The target is a peptidyl-prolyl cis-trans isomerase from Bacteroidales.

Target sequence: MATKENKYVNVAYKLYTTEDGEKEMVEEATAEHPFQFITGLNTTIDAFEEEILKLNKGDKFDFVITKDKAYGEYDEEHVFDLEKKIFEVDGHFDDKNIVEGAIVPLMDNEGHRMNGAVLAVEENTVTVDLNHPLAGADLNFVGEVTEMRDATNEEIQGMINMMSGEGCSCGCDSCGSDCEEGCGGHCH

Starting minibinder sequence: QKFYFYNNEFYEIYLKIRENAKNEEEIEKLAKKYEEEFEKEYGYNFRLIKPLFYRMRKMLKRLLKKRQ

The two are predicted to dock like this:
């Protein structure tokens, strides 16, 4: 472990970001249902892990990860006008479900799965935003480290095995249907 | 750029919540329930699961307000 520490960590936190000039809570992990991870396994944002590794059990934190170290800038090139044809059910545009503000599941030519937000429905097209949900956002993590210790070899191996079963970034159906971002590996 | 509609478990969850939740409290409760079930079965991915459910809750609340 000379170059990577494998610490078993539980954190309880609230995650905030700014939208339209207002602070908004994105998610929460409670002490009853903490976020559990092992450092050094590339399962979290690098900047988040770096901040947590400075701390010990019982330490409170309040730090900001800027967008360039989180999910990047919002990018207008990830907004697409898609043909209504791809949203047809039995030959008809699914106008019940495909409305402004809806979420739609898509896959690109490379098999990458993603979920987009419908921005507009036009005569022949649907405008869909495929940016990461947190693109353009600075992330403020406020919370407490509720556990911090060396991970056991058994725990490390267990986490690695779980990641292998989930690690599909494209087209791996045997691990489940949620491969939106994680299609970088093969499922078993 | 070419894209295809791909029905998946996440979209099915979105539709279930949209059809069954009557207010913002129910949206939050159901989304948290399904998020936890999803994480238990497929493991936790900090970068994948929680941001998806965040967007889903936000969009569902917007749709709920527009319908009222």
């Amino acid at each position: 472990m000379a170059t990577k520490e494998n610490k078993y960590v539980n954190v309880a936190y609230k995650l905030y970001t700014t939208e339209d000039g207002e602070k908004e809570m994105v998610e929460e992990a409670t002490a009853e249902h903490p976020f559990q991870f092992i450092t050094g396994l590339n399962t979290t944002i690098d900047a988040f892990e770096e901040e947590i590794l400075k701390l010990n059990k019982g330490d409170k934190f309040d730090f900001v990860i800027t967008k360039d170290k989180a999910y990047g800038e919002y990018d207008e090139e990830h907004v697409f006008d898609l043909e209504k044809k791809i949203f047809e059910v039995d030959g008809h545009f699914d106008d019940k479900n495909i409305v402004e503000g809806a979420i739609v599941p898509l896959m690109d030519n490379e098999g990458h799965r993603m979920n987009g937000a419908v921005l507009a429905v036009e005569e022949n097209t649907v405008t869909v935003d495929l940016n990461h949900p947190l693109a353009g956002a600075d992330l403020n993590f406020v919370g407490e480290v509720t556990e911090m210790r060396d991970a056991t070899n058994e725990e490390i191996q267990g986490m690695i095995n779980m990641m292998s079963g989930e690690g599909c970034s494209c087209g791996c159906d045997s691990c489940g249907s949620d491969c939106e971002e994680g299609c970088g590996g093969h499922c078993h | 750029q070419k894209f295809y509609f791909y029905n998946n478990e996440f979209y099915e969850i979105y539709l279930k919540i949209r059809e069954n939740a009557k207010n913002e409290e129910e949206i939050e409760k159901l989304a948290k329930k399904y998020e936890e079930e999803f994480e238990k079965e497929y493991g936790y991915n900090f970068r994948l699961i929680k941001p998806l459910f965040y967007r889903m809750r936000k969009m569902l609340k917007r749709l709920l307000k527009k319908r009222q």

None of these binders has been made or assayed; all structures and binding effects are predictions.

## Variant 1: R57M

R57M comes out behind the starting design, the initial reference, in the prediction. Binder Arg57, in helix 3, hydrogen-bonds to the backbone of target Val26. Methionine cannot donate that bond, which may explain the setback, although the variant cannot be placed reliably on the target.

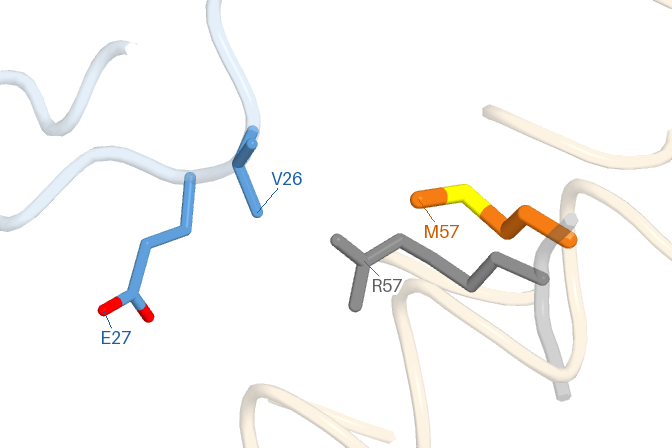
R57M near target Val26 and Glu27, with the old side chain gray, the new one orange and target residues blue. The close-ups each come from a single predicted structure, whose polar contacts are dashed; the text goes by what most predictions agree on, which may be fewer bonds.

## Variant 2: Y4L

The prediction puts Y4L behind the reference. Binder Tyr4, in the strand, pairs its backbone with target Met107, and both touches and hydrogen-bonds to target Asn109. Leucine could keep the backbone pairing, so the missing ring and hydroxyl are likelier causes, but the new binding geometry is uncertain.

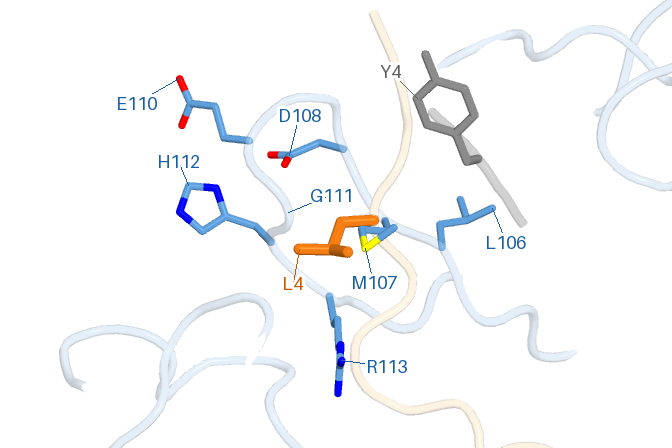
Y4L overlaid on the reference pose, near target Met107, Asp108 and Arg113.

## Variant 3: M59H

M59H falls behind in the prediction. Binder Met59, in helix 3, lies against target Gly101 and Ile103, whereas histidine only grazes Gly101. Binder Phe10, Tyr44 and Leu63 also lose contacts. A flexible, nonpolar chain probably fits this patch better than a rigid, polar ring.

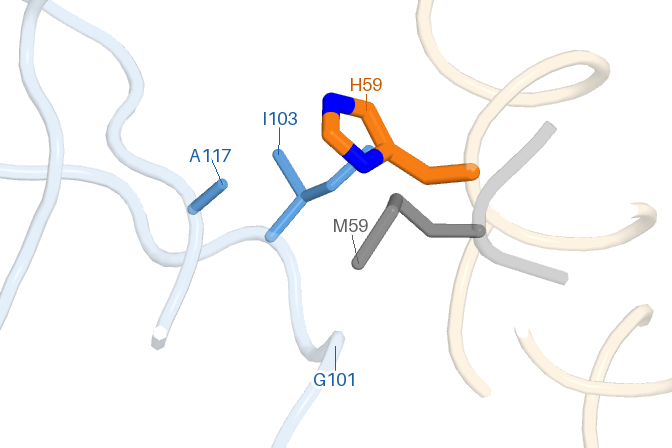
M59H with target Gly101, Ile103 and Ala117.

## Variant 4: F46P

F46P comes out about level in the prediction and is not kept. Binder Phe46, early in helix 3, nestles among target Tyr13, Phe35, Thr44, Ile45 and Phe141; proline retains only Phe35. New packing of binder Tyr4 on target Asp108 and binder Arg47 on target Thr44 may compensate, or the ring may contribute less than its contacts suggest.

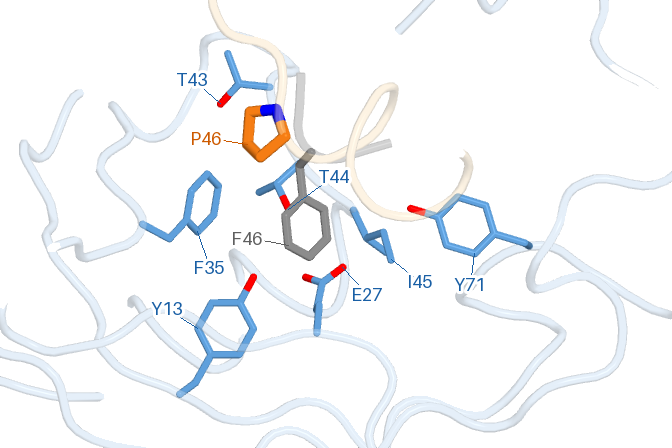
F46P with target Tyr13, Phe35, Thr44 and Ile45.

## Variant 5: F10Y+Y14I

Together, F10Y+Y14I land behind the reference in the prediction. In helix 1, binder Phe10 touches target Asn115, and binder Tyr14 covers target Ala102 and Ile103. The substitutions add a hydroxyl at one site and remove a ring at the other. No dependable pose emerges, and their effects cannot be separated.

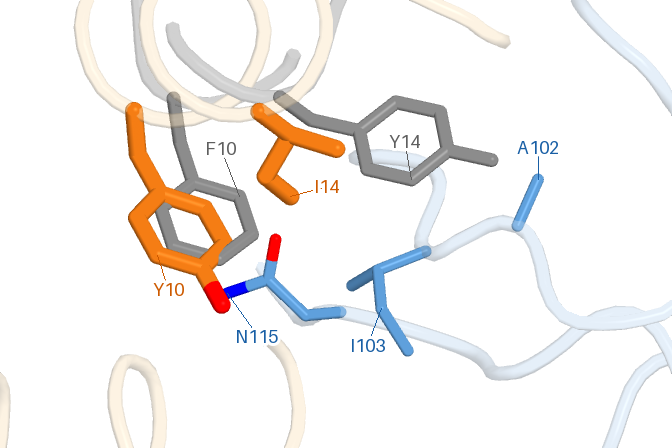
F10Y+Y14I with target Ala102, Ile103 and Asn115.

## Variant 6: F46Y+R55L

F46Y+R55L comes out ahead in the prediction and becomes the reference. In helix 3, binder Leu55 keeps arginine's packing against target Ile103 and Pro133 but gives up its hydrogen bonds to the backbone of target Asn115 and Asn131. Binder Tyr46 holds no persistent contact where phenylalanine was well packed.

Elsewhere, binder Phe5 and Met56 gain contacts with target Val104 and Ile103, respectively, while binder Tyr14 and Leu63 lose packing. Leucine may suit the nonpolar surface by avoiding a partly buried charge, but neither substitution is tested alone.

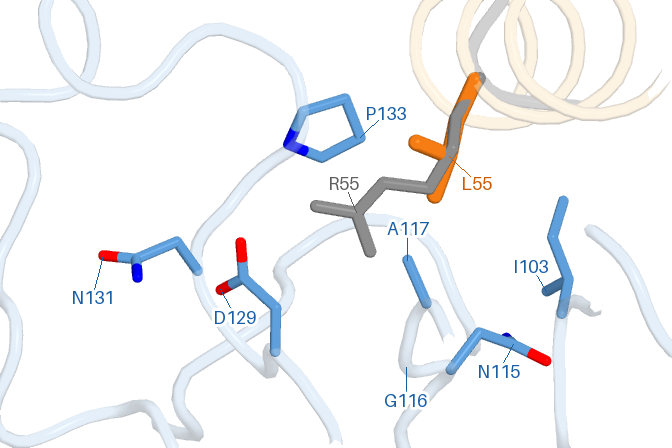
R55L with target Ile103, Asn115, Asn131 and Pro133.

## Variant 7: Y54E

With Y54E, the design drops far behind in the prediction. Binder Tyr54, in helix 3, hydrogen-bonds to target Glu24 and rests on target Val26 and Leu134. Glutamate removes the ring and brings negative charge to an acidic area. Lost packing and repulsion are plausible causes, though the variant's placement is unresolved.

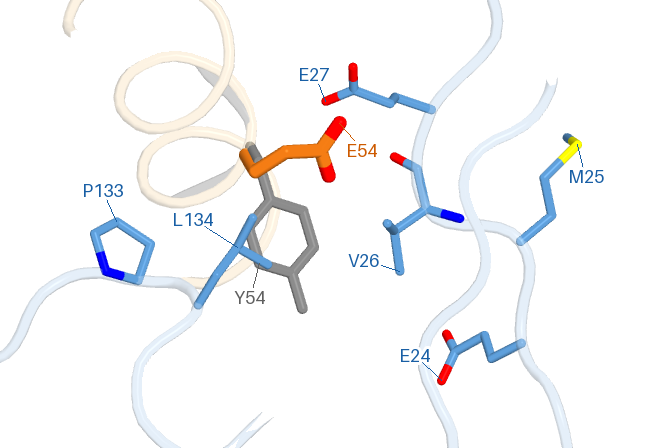
Y54E with target Glu24, Val26, Glu27 and Leu134.

## Variant 8: P51A

P51A moves far ahead in the prediction and joins F46Y+R55L in the reference. Binder Pro51, in helix 3, sits against target His132 and Pro133, which alanine only brushes. The binder shifts: its Tyr14 gains packing and a hydrogen bond to the backbone at target Ile103, and its Arg18 settles against target Asn97. Some packing on target Val104 and Pro105 is lost.

The local contacts do not explain the gain. Alanine restores a backbone hydrogen-bond donor and favors helices, so it may let helix 3 adopt a shape that seats the binder better.

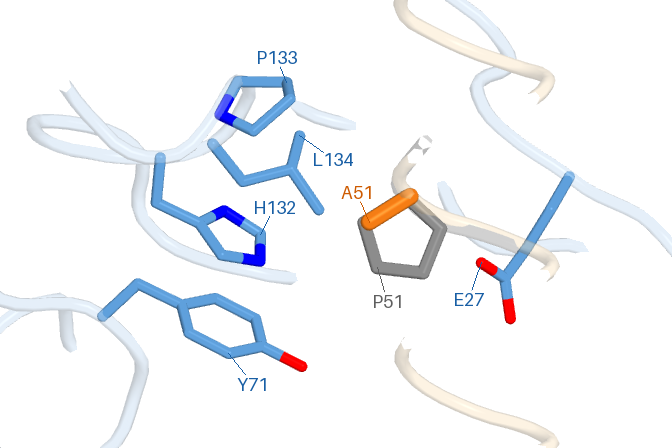
P51A with target His132, Pro133 and Leu134.

## Variant 9: N8D+R47M

The prediction places N8D+R47M behind the reference. Binder loop position 8 makes only glancing contact before and after. Binder Arg47, in helix 3, hydrogen-bonds to target Tyr13, forms a salt bridge with target Glu27 and touches target Thr44.

Methionine instead packs among target Phe35, Thr44, Ile45, Phe48 and Phe141, with a backbone hydrogen bond to target Thr43, and the pose changes. The lost polar contacts may outweigh this packing, but this variant cannot exclude an effect of N8D.

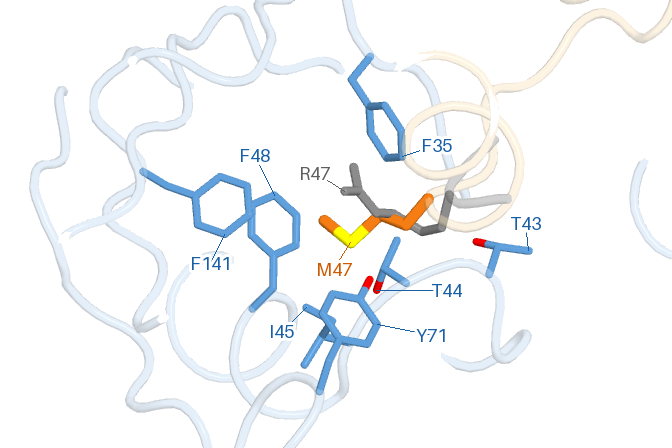
R47M with target Phe35, Thr43, Thr44, Ile45, Phe48 and Phe141.

## Variant 10: F3L

F3L ends up behind in the prediction. Binder Phe3, in the strand, spans target Phe80, Leu82, Asp108, Met114 and Leu130. Leucine no longer reaches Phe80 or Leu130, and new contacts from binder Tyr6 and Tyr46 do not make up the difference. This largely hydrophobic site appears to prefer the larger ring.

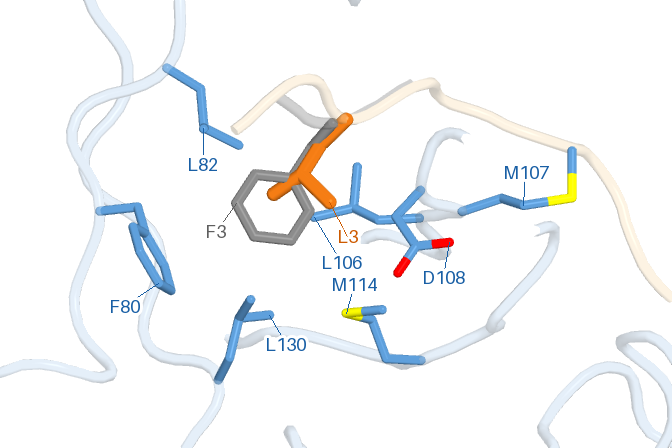
F3L with target Phe80, Leu82, Met114 and Leu130.

## Variant 11: R47M

On its own, R47M comes out behind in the prediction. Binder Met47 again enters the hydrophobic cluster around target Phe35 and Phe141, giving up arginine's bonds to target Tyr13 and Glu27. With the substitution isolated, those polar interactions appear more valuable than broader nonpolar contact.

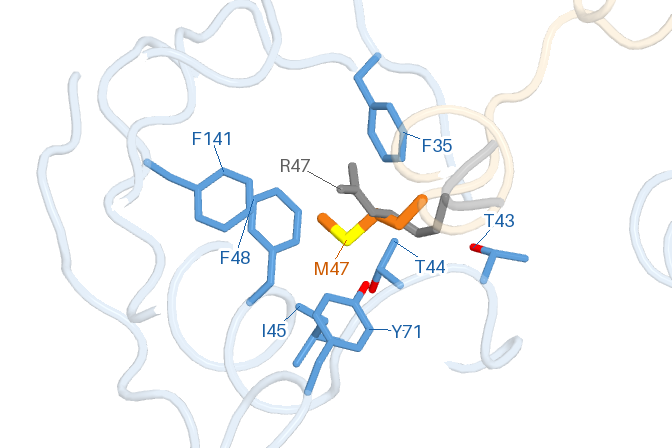
R47M with target Phe35, Ile45, Phe48 and Phe141.

## Variant 12: Q1S

Q1S leaves the prediction essentially unchanged, and the reference stands. The binder's N-terminal Gln1 touches target Phe80, while the shorter serine has no lasting contact. A new backbone hydrogen bond between binder Lys2 and target Asn109 may offset the loss.

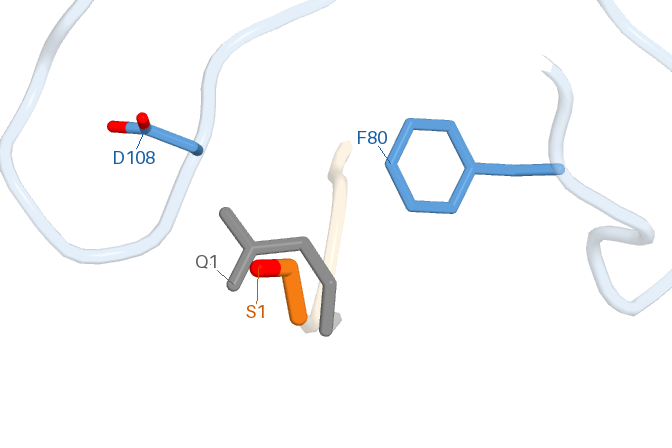
Q1S with target Phe80 and Asp108.

## Variant 13: K65R

K65R roughly ties with the reference in the prediction and is not adopted. Neither residue steadily engages the target from this position late in binder helix 3, and the positive charge is preserved.

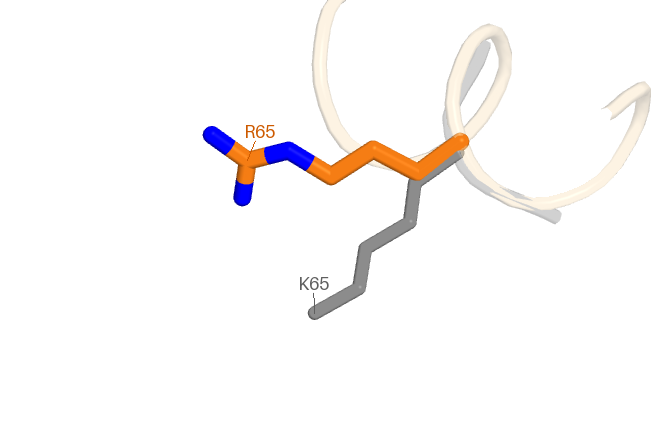
K65R, with no target residue near enough to draw.

## Variant 14: F10Y+K50N

F10Y+K50N falls far behind in the prediction. Binder Tyr10 keeps phenylalanine's contacts with target Ile103 and Asn115. Binder Lys50, in helix 3, lies along target Glu27 and hydrogen-bonds to the backbone of target Glu28; the shorter, neutral asparagine scarcely reaches Glu27.

As the binder repositions, it gains some contacts elsewhere, but its Tyr46 and Arg47 lose their hydrogen bonds to target Tyr13, and the salt bridge to target Glu27 breaks. Disruption of this polar network is a plausible cause, although F10Y may contribute.

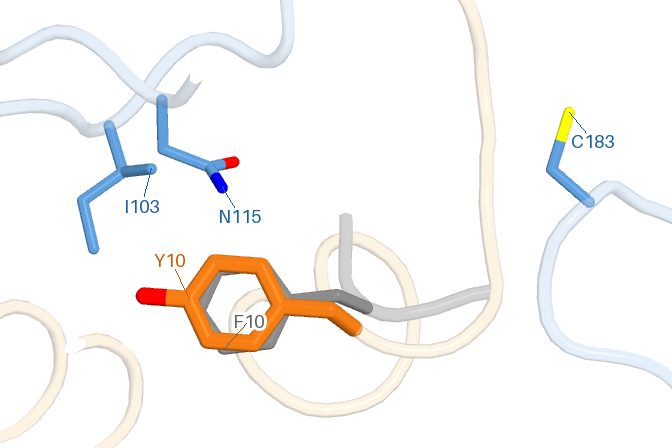
F10Y with target Ile103, Asn115 and Cys183.

## Variant 15: F10N

The prediction puts F10N far behind the reference. Binder Phe10 packs against target Ile103 and Asn115, while the small, polar asparagine maintains no contact. The pose moves, and despite new contacts later in helix 3, binder Tyr46 leaves target Tyr13 and Phe35. The ring probably helps hold the binder's orientation.

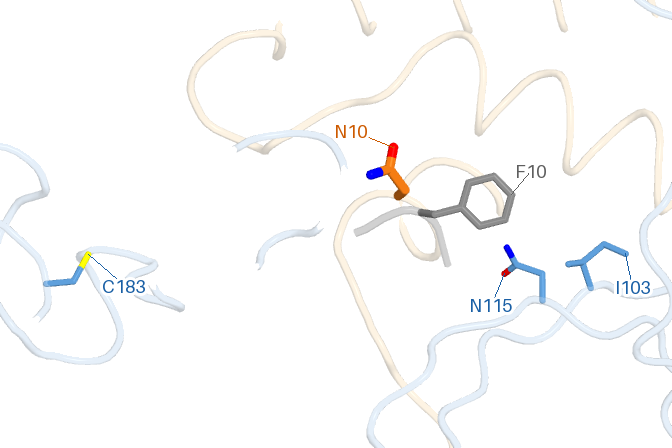
F10N with target Ile103, Asn115 and Cys183.

## Final design

The best design is variant 8, carrying F46Y+P51A+R55L. It comes out far ahead of the starting design in the prediction, with a confidently modelled interface.

Final sequence: QKFYFYNNEFYEIYLKIRENAKNEEEIEKLAKKYEEEFEKEYGYNYRLIKALFYLMRKMLKRLLKKRQ

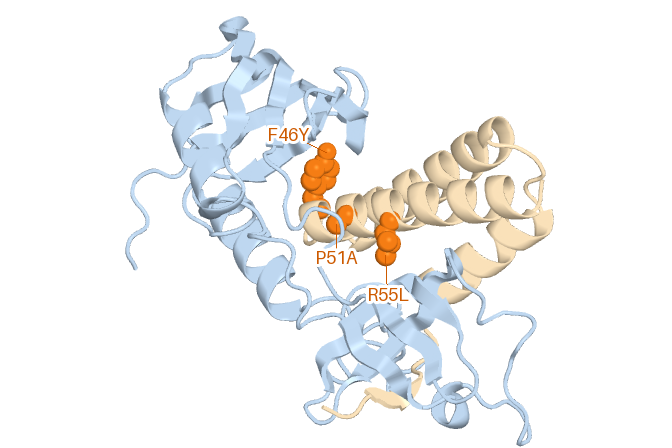
The final complex, with the target pale blue, the binder pale orange and the F46Y+P51A+R55L side chains as orange spheres.

## What the predictions favor

The predictions favor a binder whose Tyr4 and Tyr6 pair with the backbone of target Met107 and Pro105, supported by aromatic side chains. Binder Phe3 fills the site around target Phe80 and Leu130, while binder Phe10 and Tyr14 cover target Ile103.

Along binder helix 3, they favor long, positive side chains at 47 and 50 beside target Glu27, and tyrosine at 54 against target Glu24 and Val26. Nonpolar binder Leu55 and Met59 meet target Ile103, though the evidence for Leu55 is shared with Tyr46. Alanine is strongly preferred to proline at 51, while positions 1, 46 and 65 tolerate the substitutions tried.

The binder changes to avoid, according to the predictions, are leucine at 3 or 4, a small polar residue at 10, methionine for arginine at 47 or 57, negative charge at 54 and histidine at 59.